Side-chain changes in a minibinder against a CopG family transcriptional regulator

The target is a CopG family transcriptional regulator, represented by this sequence: MTRHHAIEIMLTRPATAAELHRARRAVPLATNAERTRLMAVQRAKNPSRALRTLRHQLDALLPIDVLTTHYPDEHGQVRLNLTLSHAARTAVRRAAATRGQRPQDFLSQSVTAALARHERQRAQRLTTHLEGLQAHYSAEEVLLSAASALHCRRVPPNR

The starting minibinder has this sequence: SETAEDVVREMVQIILAFEANGAILVEPPKVTVRPSESGDGETAIATLTIRLLTEEEREERLAAQ

Modelled complex:
């Protein structure tokens, strides 16, 4: 019955770069530009356990003020509202106007394109690692090992 | 965030952190404008709609890469 919980972390002051770096070694974290609000996903039986676990992991690393869980709706969806500062709003409107787009269309297209680039870069890094392995292993060896790793707990009975 | 690229980078960072941890973005980001609580102008809000994956869906996604 473990589930994933979306948790917003509000800080009493901005995190330093060093604090954020250390915290990210413990938990994958997203942050706003000011490093005053972080976001995490925590796996736990229920939201209360998710909050306690996340606090224990991060309390010594970050100046945590409030942890808030975002409950999914009946379709398993969570809506996260991100307030844009005046400067951020102005920059987005200006960039959108330069492209002849509405601000919403600019953001949607830019985020979608950046996500697609990230997926392509991730795939390329995997390919590069596999090519590096071929200096020491045949392609067949790499494929067999990968298949075995994915099914390592399913040992066929010999008898 | 002072540039448009900084805003995009922050939103992408949020989305990727959630996707790495068992969530996916189910629609493009939306932007709305509301009256400011301080009474000085308007506030823009970007909304990310995220679906939390089940443990089974997460395992299938990781296997498929």
């Amino acid at each position: 019955m473990t589930r994933h919980h979306a948790i917003e972390i509000m800080l009493t002051r901005p995190a330093t770069a060093a604090e954020l770096h250390r915290a990210r070694r413990a938990v994958p974290l997203a942050t706003n530009a000011e490093r005053t609000r972080l976001m995490a996903v925590q796996r736990a039986k229920n939201p209360s356990r998710a909050l306690r676990t996340l606090r224990h992991q991060l309390d010594a690393l970050l100046p945590i003020d409030v942890l808030t869980t975002h409950y999914p709706d009946e379709h398993g969806q969570v809506r996260l509202n991100l307030t844009l500062s005046h400067a951020a709003r102005t920059a987005v409107r200006r960039a959108a106007a330069t492209r002849g787009q509405r601000p919403q269309d600019f953001l949607s297209q830019s985020v979608t394109a950046a996500l697609a680039r990230h997926e392509r870069q991730r795939a390329q890094r995997l390919t590069t690692h596999l090519e590096g392995l071929q200096a020491h292993y045949s392609a067949e060896e790499v494929l067999l090992s990968a298949a075995s790793a994915l099914h390592c707990r399913r040992v066929p009975p010999n008898r | 965030s002072e540039t448009a690229e900084d805003v995009v980078r922050e939103m992408v960072q949020i989305i990727l952190a959630f996707e790495a941890n068992g969530a996916i973005l189910v629609e493009p980001p939306k932007v709305t404008v509301r009256p400011s609580e301080s009474g000085d102008g308007e506030t823009a809000i970007a909304t990310l709609t995220i679906r939390l994956l089940t443990e089974e869906e997460r395992e299938e996604r990781l296997a498929a890469q």

All structures and binding outcomes described here come from computation rather than measurement.

The first candidate changes binder Tyr10's starting residue, Glu10, to Tyr, and is predicted to strengthen binding. From the binder's first helix, the glutamate lies against target Asn32 and Ala33 and hydrogen-bonds to the Ala33 backbone. Tyrosine gives up that bond but covers target Ala30, Thr31, Asn32 and Leu82, suggesting that a broad ring suits this partly nonpolar patch. This design becomes the baseline.

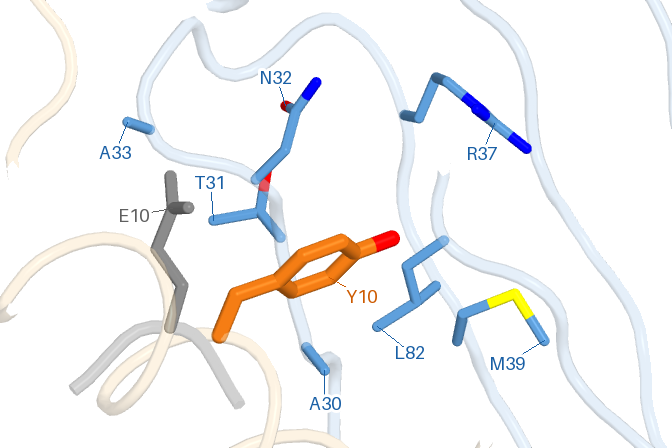
Binder Glu10 (gray) to Tyr (orange), with target residues in blue, including Ala30, Thr31, Asn32 and Leu82. Throughout, dashed lines are the polar contacts of just the one model drawn; some don't hold up in repeat predictions, and the text doesn't count them.

Changing binder Tyr10 to Lys together with Ile50 to Met lowers computed binding. Lysine finds no lasting partner, and nearby binder Gln13 loses its hydrogen bond to target Arg24. Met50, in the second strand, keeps the backbone pairing with target Val78 but not the packing against Leu80. Either loss could contribute, and the baseline stands.

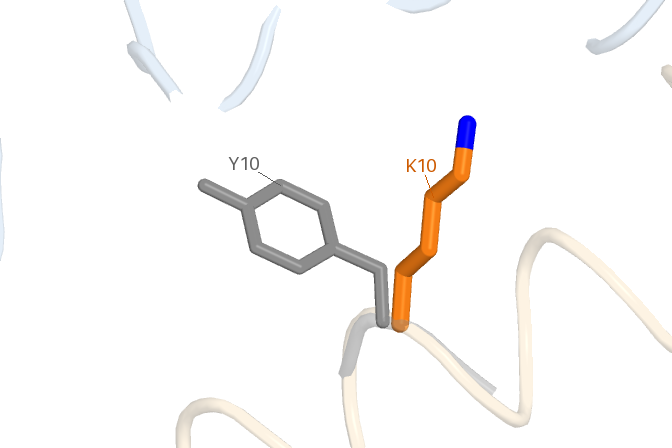
Binder Tyr10 to Lys, with the old binder overlaid on the new pose and no target residue near enough to draw.

With binder Glu2 changed to Trp and Lys30 to Gln, the design is expected to be a weaker binder. Near the binder's amino terminus, tryptophan rests on target Ala33 and Ala88 but forfeits the glutamate's hydrogen bond to Ser85. In the first strand, Gln30 loses the lysine's faint contact with target Gln104. The added bulk may not repay the lost bond, and neither change is kept.

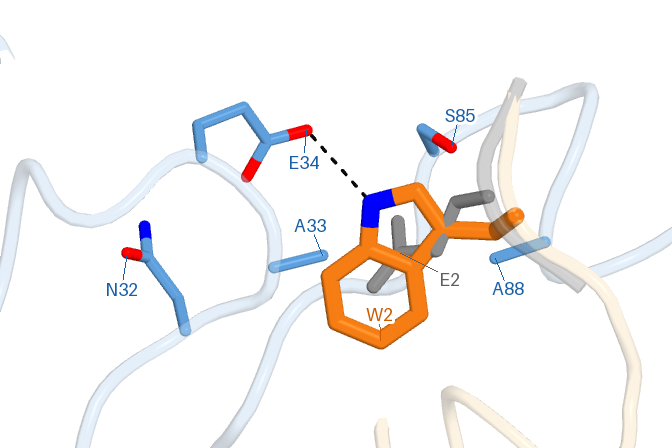
Binder Glu2 to Trp, beside target Ala33, Ser85 and Ala88.

Binder Phe18 to Tyr leaves predicted binding about the same. Both rings reach from the first helix to target Ala6, Met39, Ala40, Val41 and Leu80. This hydrophobic site appears to accept a hydroxyl without rewarding it, and the baseline retains phenylalanine.

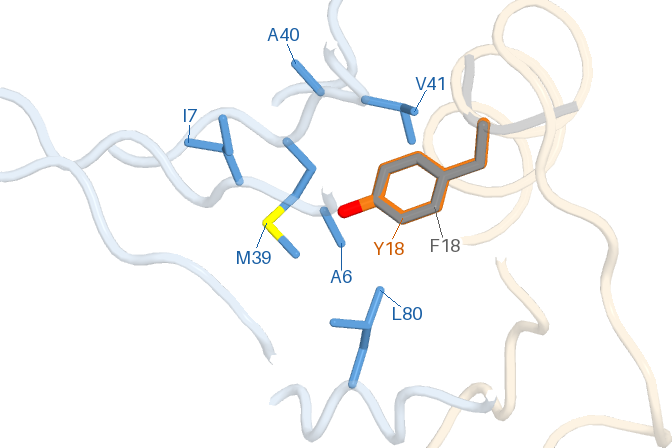
Binder Phe18 to Tyr, among target Ala6, Met39, Val41 and Leu80.

Changing binder Glu55 to Asp makes little difference to computed binding. The shorter acid, in the second helix, preserves the salt bridge with target Arg43 and also meets Thr2. Charge may therefore matter more than reach here. The change is not carried forward.

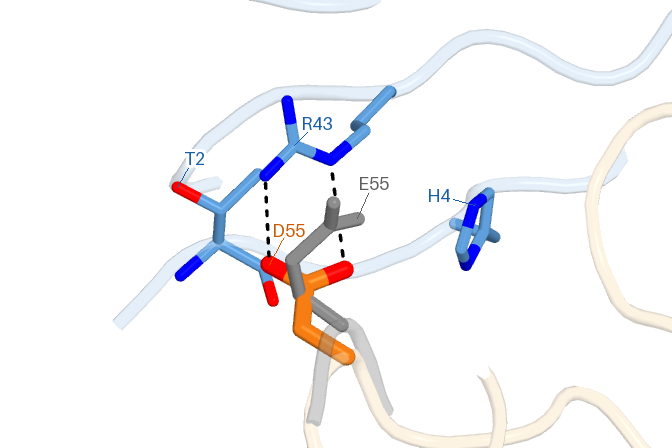
Binder Glu55 to Asp, near target Thr2, His4 and Arg43.

When binder Ile50 is changed to Met alone, the modelled interface is neither better nor worse. Packing against target Leu80 again disappears, while the backbone hydrogen bond to Val78 survives. This tolerance points to Tyr10 to Lys as the likely cost in the earlier pair. Ile50 stays in the baseline.

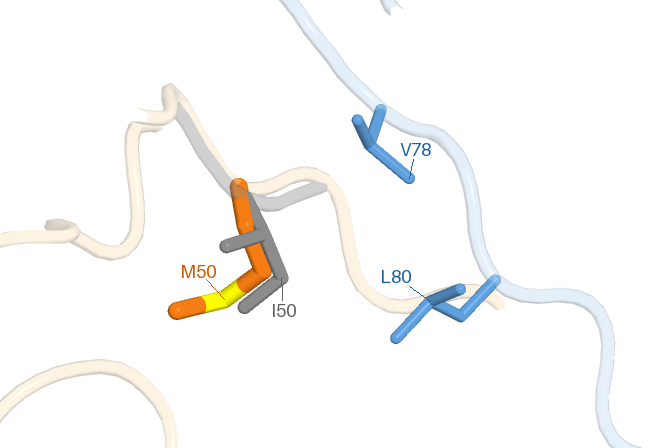
Binder Ile50 to Met, alongside target Val78 and Leu80.

A candidate combining binder Met11 to Lys with Lys30 to Ser is predicted to weaken binding greatly. Methionine, in the first helix, sits against target Val111, whereas lysine only grazes Leu82 and Leu84. Neighbouring binder Val7 also loses contact with target Leu84. Position 30 brushes target Gln104 both before and after, so a charge in the hydrophobic surroundings of position 11 is the more plausible cause, although it is not tested alone. Both changes are dropped.

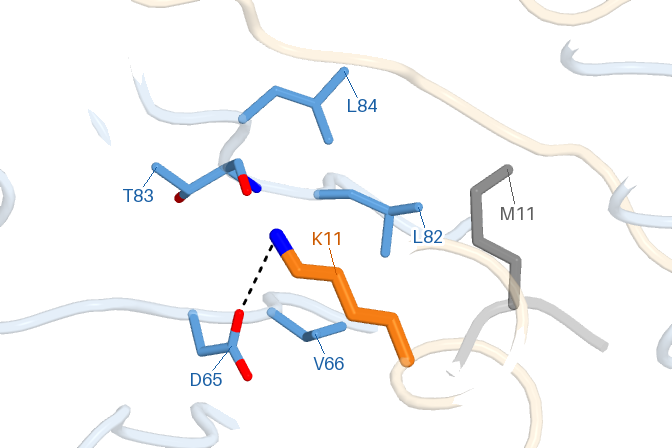
Binder Met11 to Lys, with the old binder overlaid on the new pose, near target Asp65, Leu82 and Leu84.

Binder Tyr10 to Arg, paired with Thr43 to Ser, makes the modelled interface deteriorate. Like lysine, arginine fails to settle on the patch that tyrosine covers, and the bond from binder Gln13 to target Arg24 is again lost. Loop position 43 merely trades a marginal contact with target Thr83 for one with Arg89. The missing ring is the likelier explanation, and the baseline is unchanged.

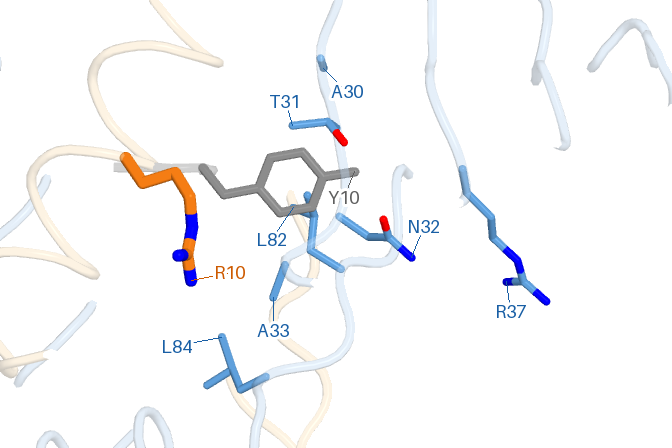
Binder Tyr10 to Arg, with target Ala30, Thr31, Asn32 and Leu82.

With binder Asn21 changed to Leu and Thr54 to Gln, computed binding goes down. Leucine, late in the first helix, still meets target Val41, but the backbone hydrogen bond from this position to target His4 is gone. Loop residue 54 shifts its slight contact from target His4 to Arg3. The two effects cannot be separated, and neither change is adopted.

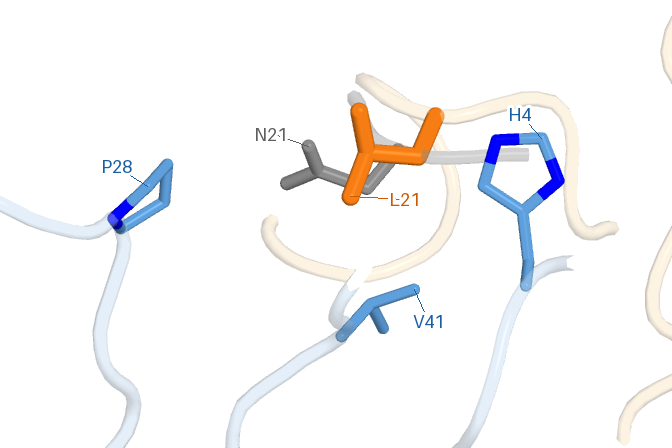
Binder Asn21 to Leu, near target His4, Pro28 and Val41.

Changing binder Asn21 to His and Ile45 to Asn is expected to give a weaker binder. Histidine keeps the contacts with target His4 and Val41 and adds Pro28. Asn45, in the second strand, stays against target Asn81, reaches Leu82 and hydrogen-bonds to Thr83. Although some packing is lost elsewhere, the contacts do not readily explain the decline. The candidate is set aside.

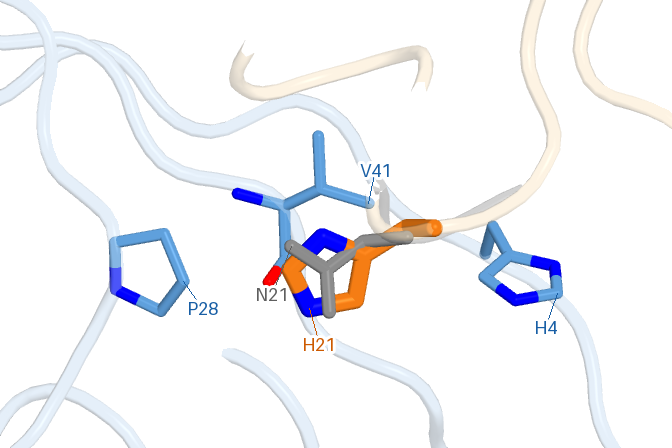
Binder Asn21 to His, near target His4, Pro28 and Val41.

Binder Tyr10 to Arg, now with Pro28 to Asp, leaves predicted binding roughly level with the baseline. The binder shifts on the target, and Arg10 forms a salt bridge with target Asp65 while lying against Leu82. Binder Asp28, in a loop, meets target Thr112, where proline only skimmed Ser108. The new pose may compensate for the missing tyrosine by giving arginine a partner, but the pair is not retained.

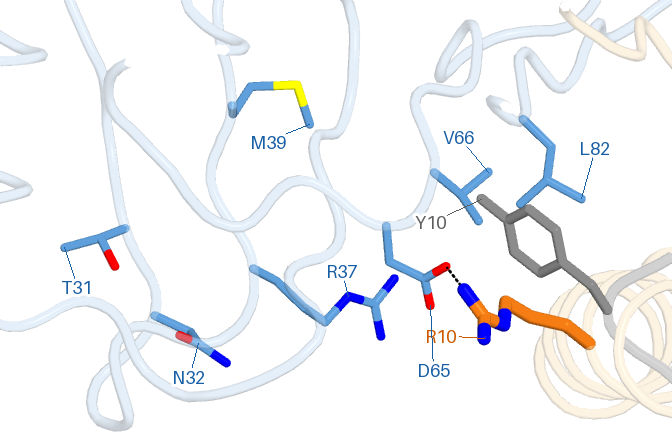
Binder Tyr10 to Arg, with target Asn32, Asp65, Val66 and Leu82.

Changing binder Ala4 to Pro has no clear effect on computed binding. Proline keeps the contacts with target Ala91, Val92 and Phe106 and adds Ala95, while binder Val7 loses target Val92. Proline is often tolerated at the start of a helix, which probably applies here. The baseline keeps alanine.

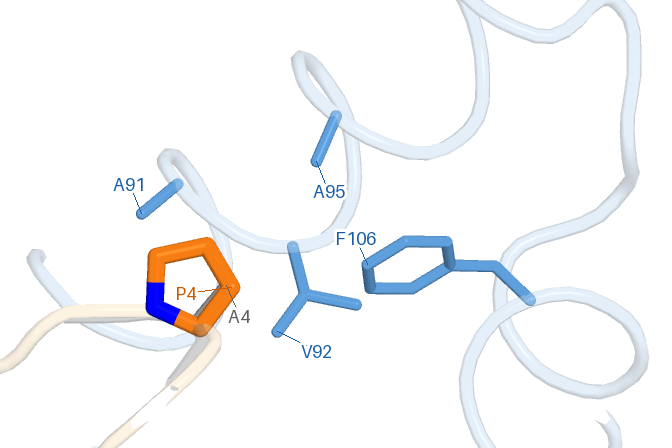
Binder Ala4 to Pro, beside target Ala91, Val92, Ala95 and Phe106.

Binder Ile14 to Leu is predicted to weaken binding. Both isomers reach from the first helix to target Ala30, Met39 and Leu82, so the immediate partners give no explanation. However, binder Ala17 loses target Pro28 and binder Phe18 loses target Ala40, so the different branching may disturb the fit of the helix. Isoleucine remains.

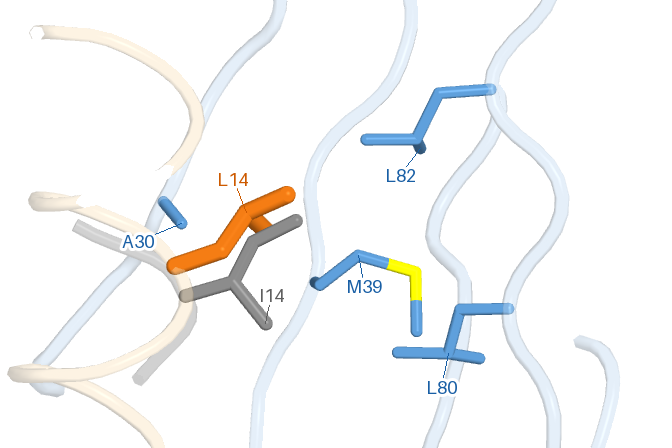
Binder Ile14 to Leu, among target Ala30, Met39, Leu80 and Leu82.

When binder Phe18 to Tyr is combined with Thr43 to Gly, the modelled interface improves greatly. The ring keeps target Ala6 and Val41 but exchanges Met39, Ala40 and Leu80 for His4 and Val78, and binder Met11 gains target Leu82. Where threonine hardly reached target Thr83, Gly43 makes a backbone hydrogen bond to target Arg89. Since Tyr18 alone was neutral, the gain probably depends on glycine's backbone freedom just before the second strand, either by itself or together with the tyrosine. Both changes enter the baseline.

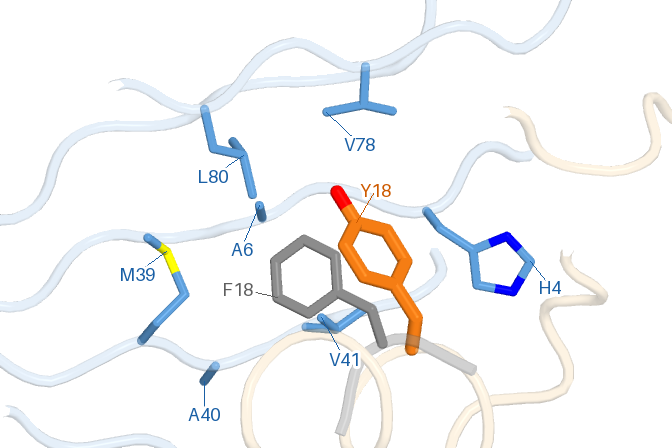
Binder Phe18 to Tyr, with target His4, Ala6, Val41 and Val78.

Against this new baseline, binder Leu16 to Ala leaves computed binding essentially unchanged. The smaller helix residue keeps target His118 and loses Leu115, which binder Val12 now contacts, perhaps making up the difference. Leucine is retained.

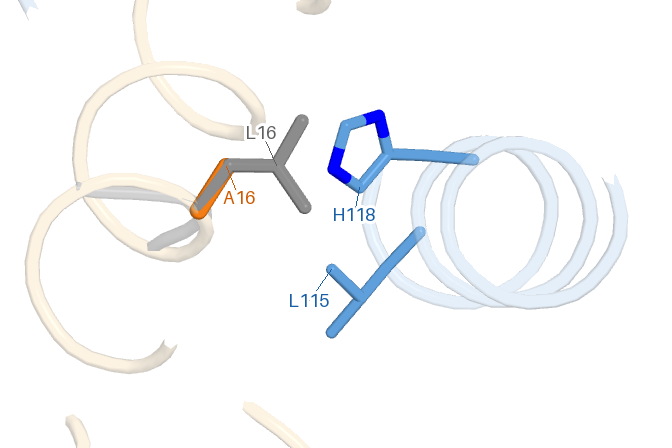
Binder Leu16 to Ala, beside target Leu115 and His118.

A candidate changing binder Thr54 to Asn is expected to bind about as well as the baseline. Threonine rests on target His75, whereas asparagine only brushes Glu74, His75 and Gly76. This contact between loops seems to contribute little, and the change is not kept.

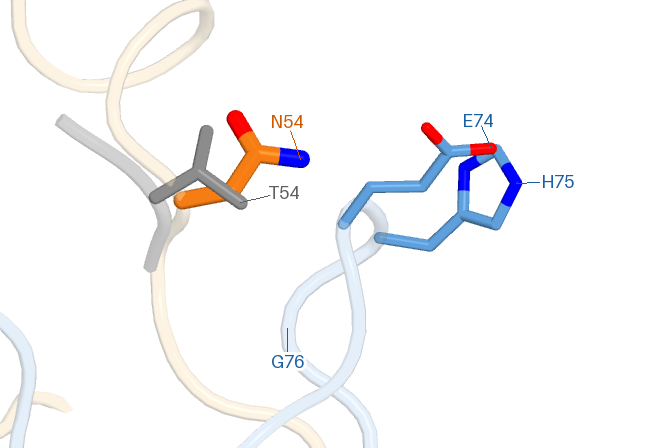
Binder Thr54 to Asn, near target Glu74, His75 and Gly76.

Binder Ala17 to Val, together with Tyr18 to Phe, produces no appreciable shift in predicted binding. Valine extends the helix's contact from target Val41 to Pro28, Leu29, Ala30 and Ala40, and phenylalanine keeps all of the tyrosine's partners. The hydroxyl thus looks dispensable, which supports a role for Gly43 in the earlier gain, although valine could be masking a loss. The baseline stands.

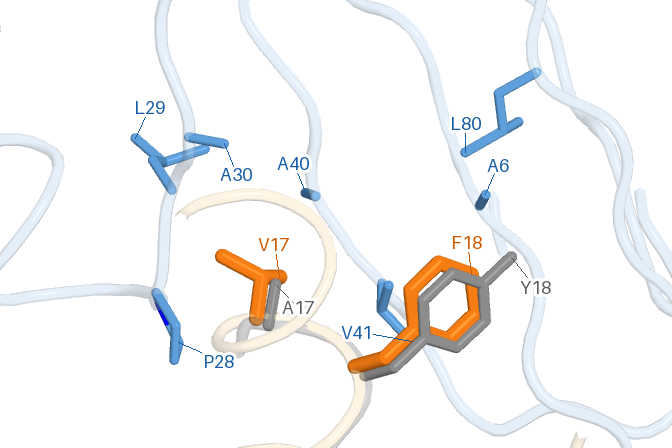
Binder Ala17 to Val and Tyr18 to Phe, with target Ala6, Pro28, Ala30 and Val41.

The best design overall carries Glu10 to Tyr, Phe18 to Tyr and Thr43 to Gly. It is expected to be a much stronger binder than the starting design, and its interface is modelled with confidence. Its sequence is: SETAEDVVRYMVQIILAYEANGAILVEPPKVTVRPSESGDGEGAIATLTIRLLTEEEREERLAAQ

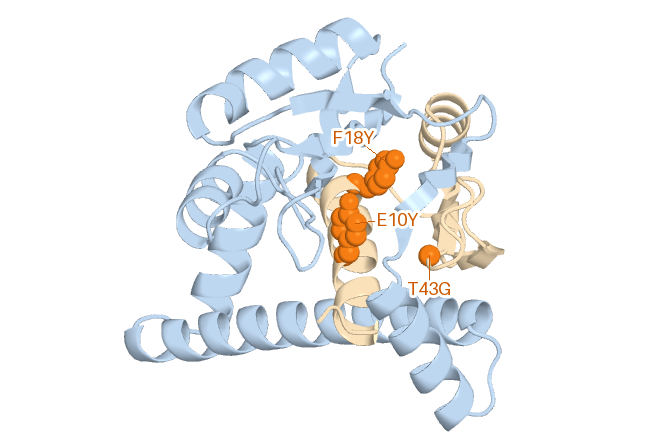
The whole final complex, with the target in pale blue, the binder in pale orange and the side chains that differ from the start as orange spheres.

The predictions favor a binder that pairs a strand with the target's sheet and lays a largely hydrophobic helix face beside it. Binder residues 44, 46, 48, 50 and 52 form backbone hydrogen bonds with target Leu84, Leu82, Leu80, Val78 and Gly76, respectively. Just before this strand, the best design has glycine at position 43, whose backbone bonds to target Arg89, though that change is never tested alone.

On the binder's helix, the favored residues are tyrosine at 10 for the patch around target Ala30 and Asn32, nonpolar methionine at 11 for target Leu82 and Val111, isoleucine rather than leucine at 14, and either phenylalanine or tyrosine at 18 for target Ala6 and Val41. Either acid at binder position 55 can pair with target Arg43, and binder positions 4, 16, 50 and 54 tolerate the alternatives tried.

The predictions argue against lysine at binder position 11, and against a positive residue at 10 that has no acidic partner. They also favor keeping binder Glu2, Asn21 and Ile45. Each of these cautions rests on paired changes, so the individual costs remain uncertain.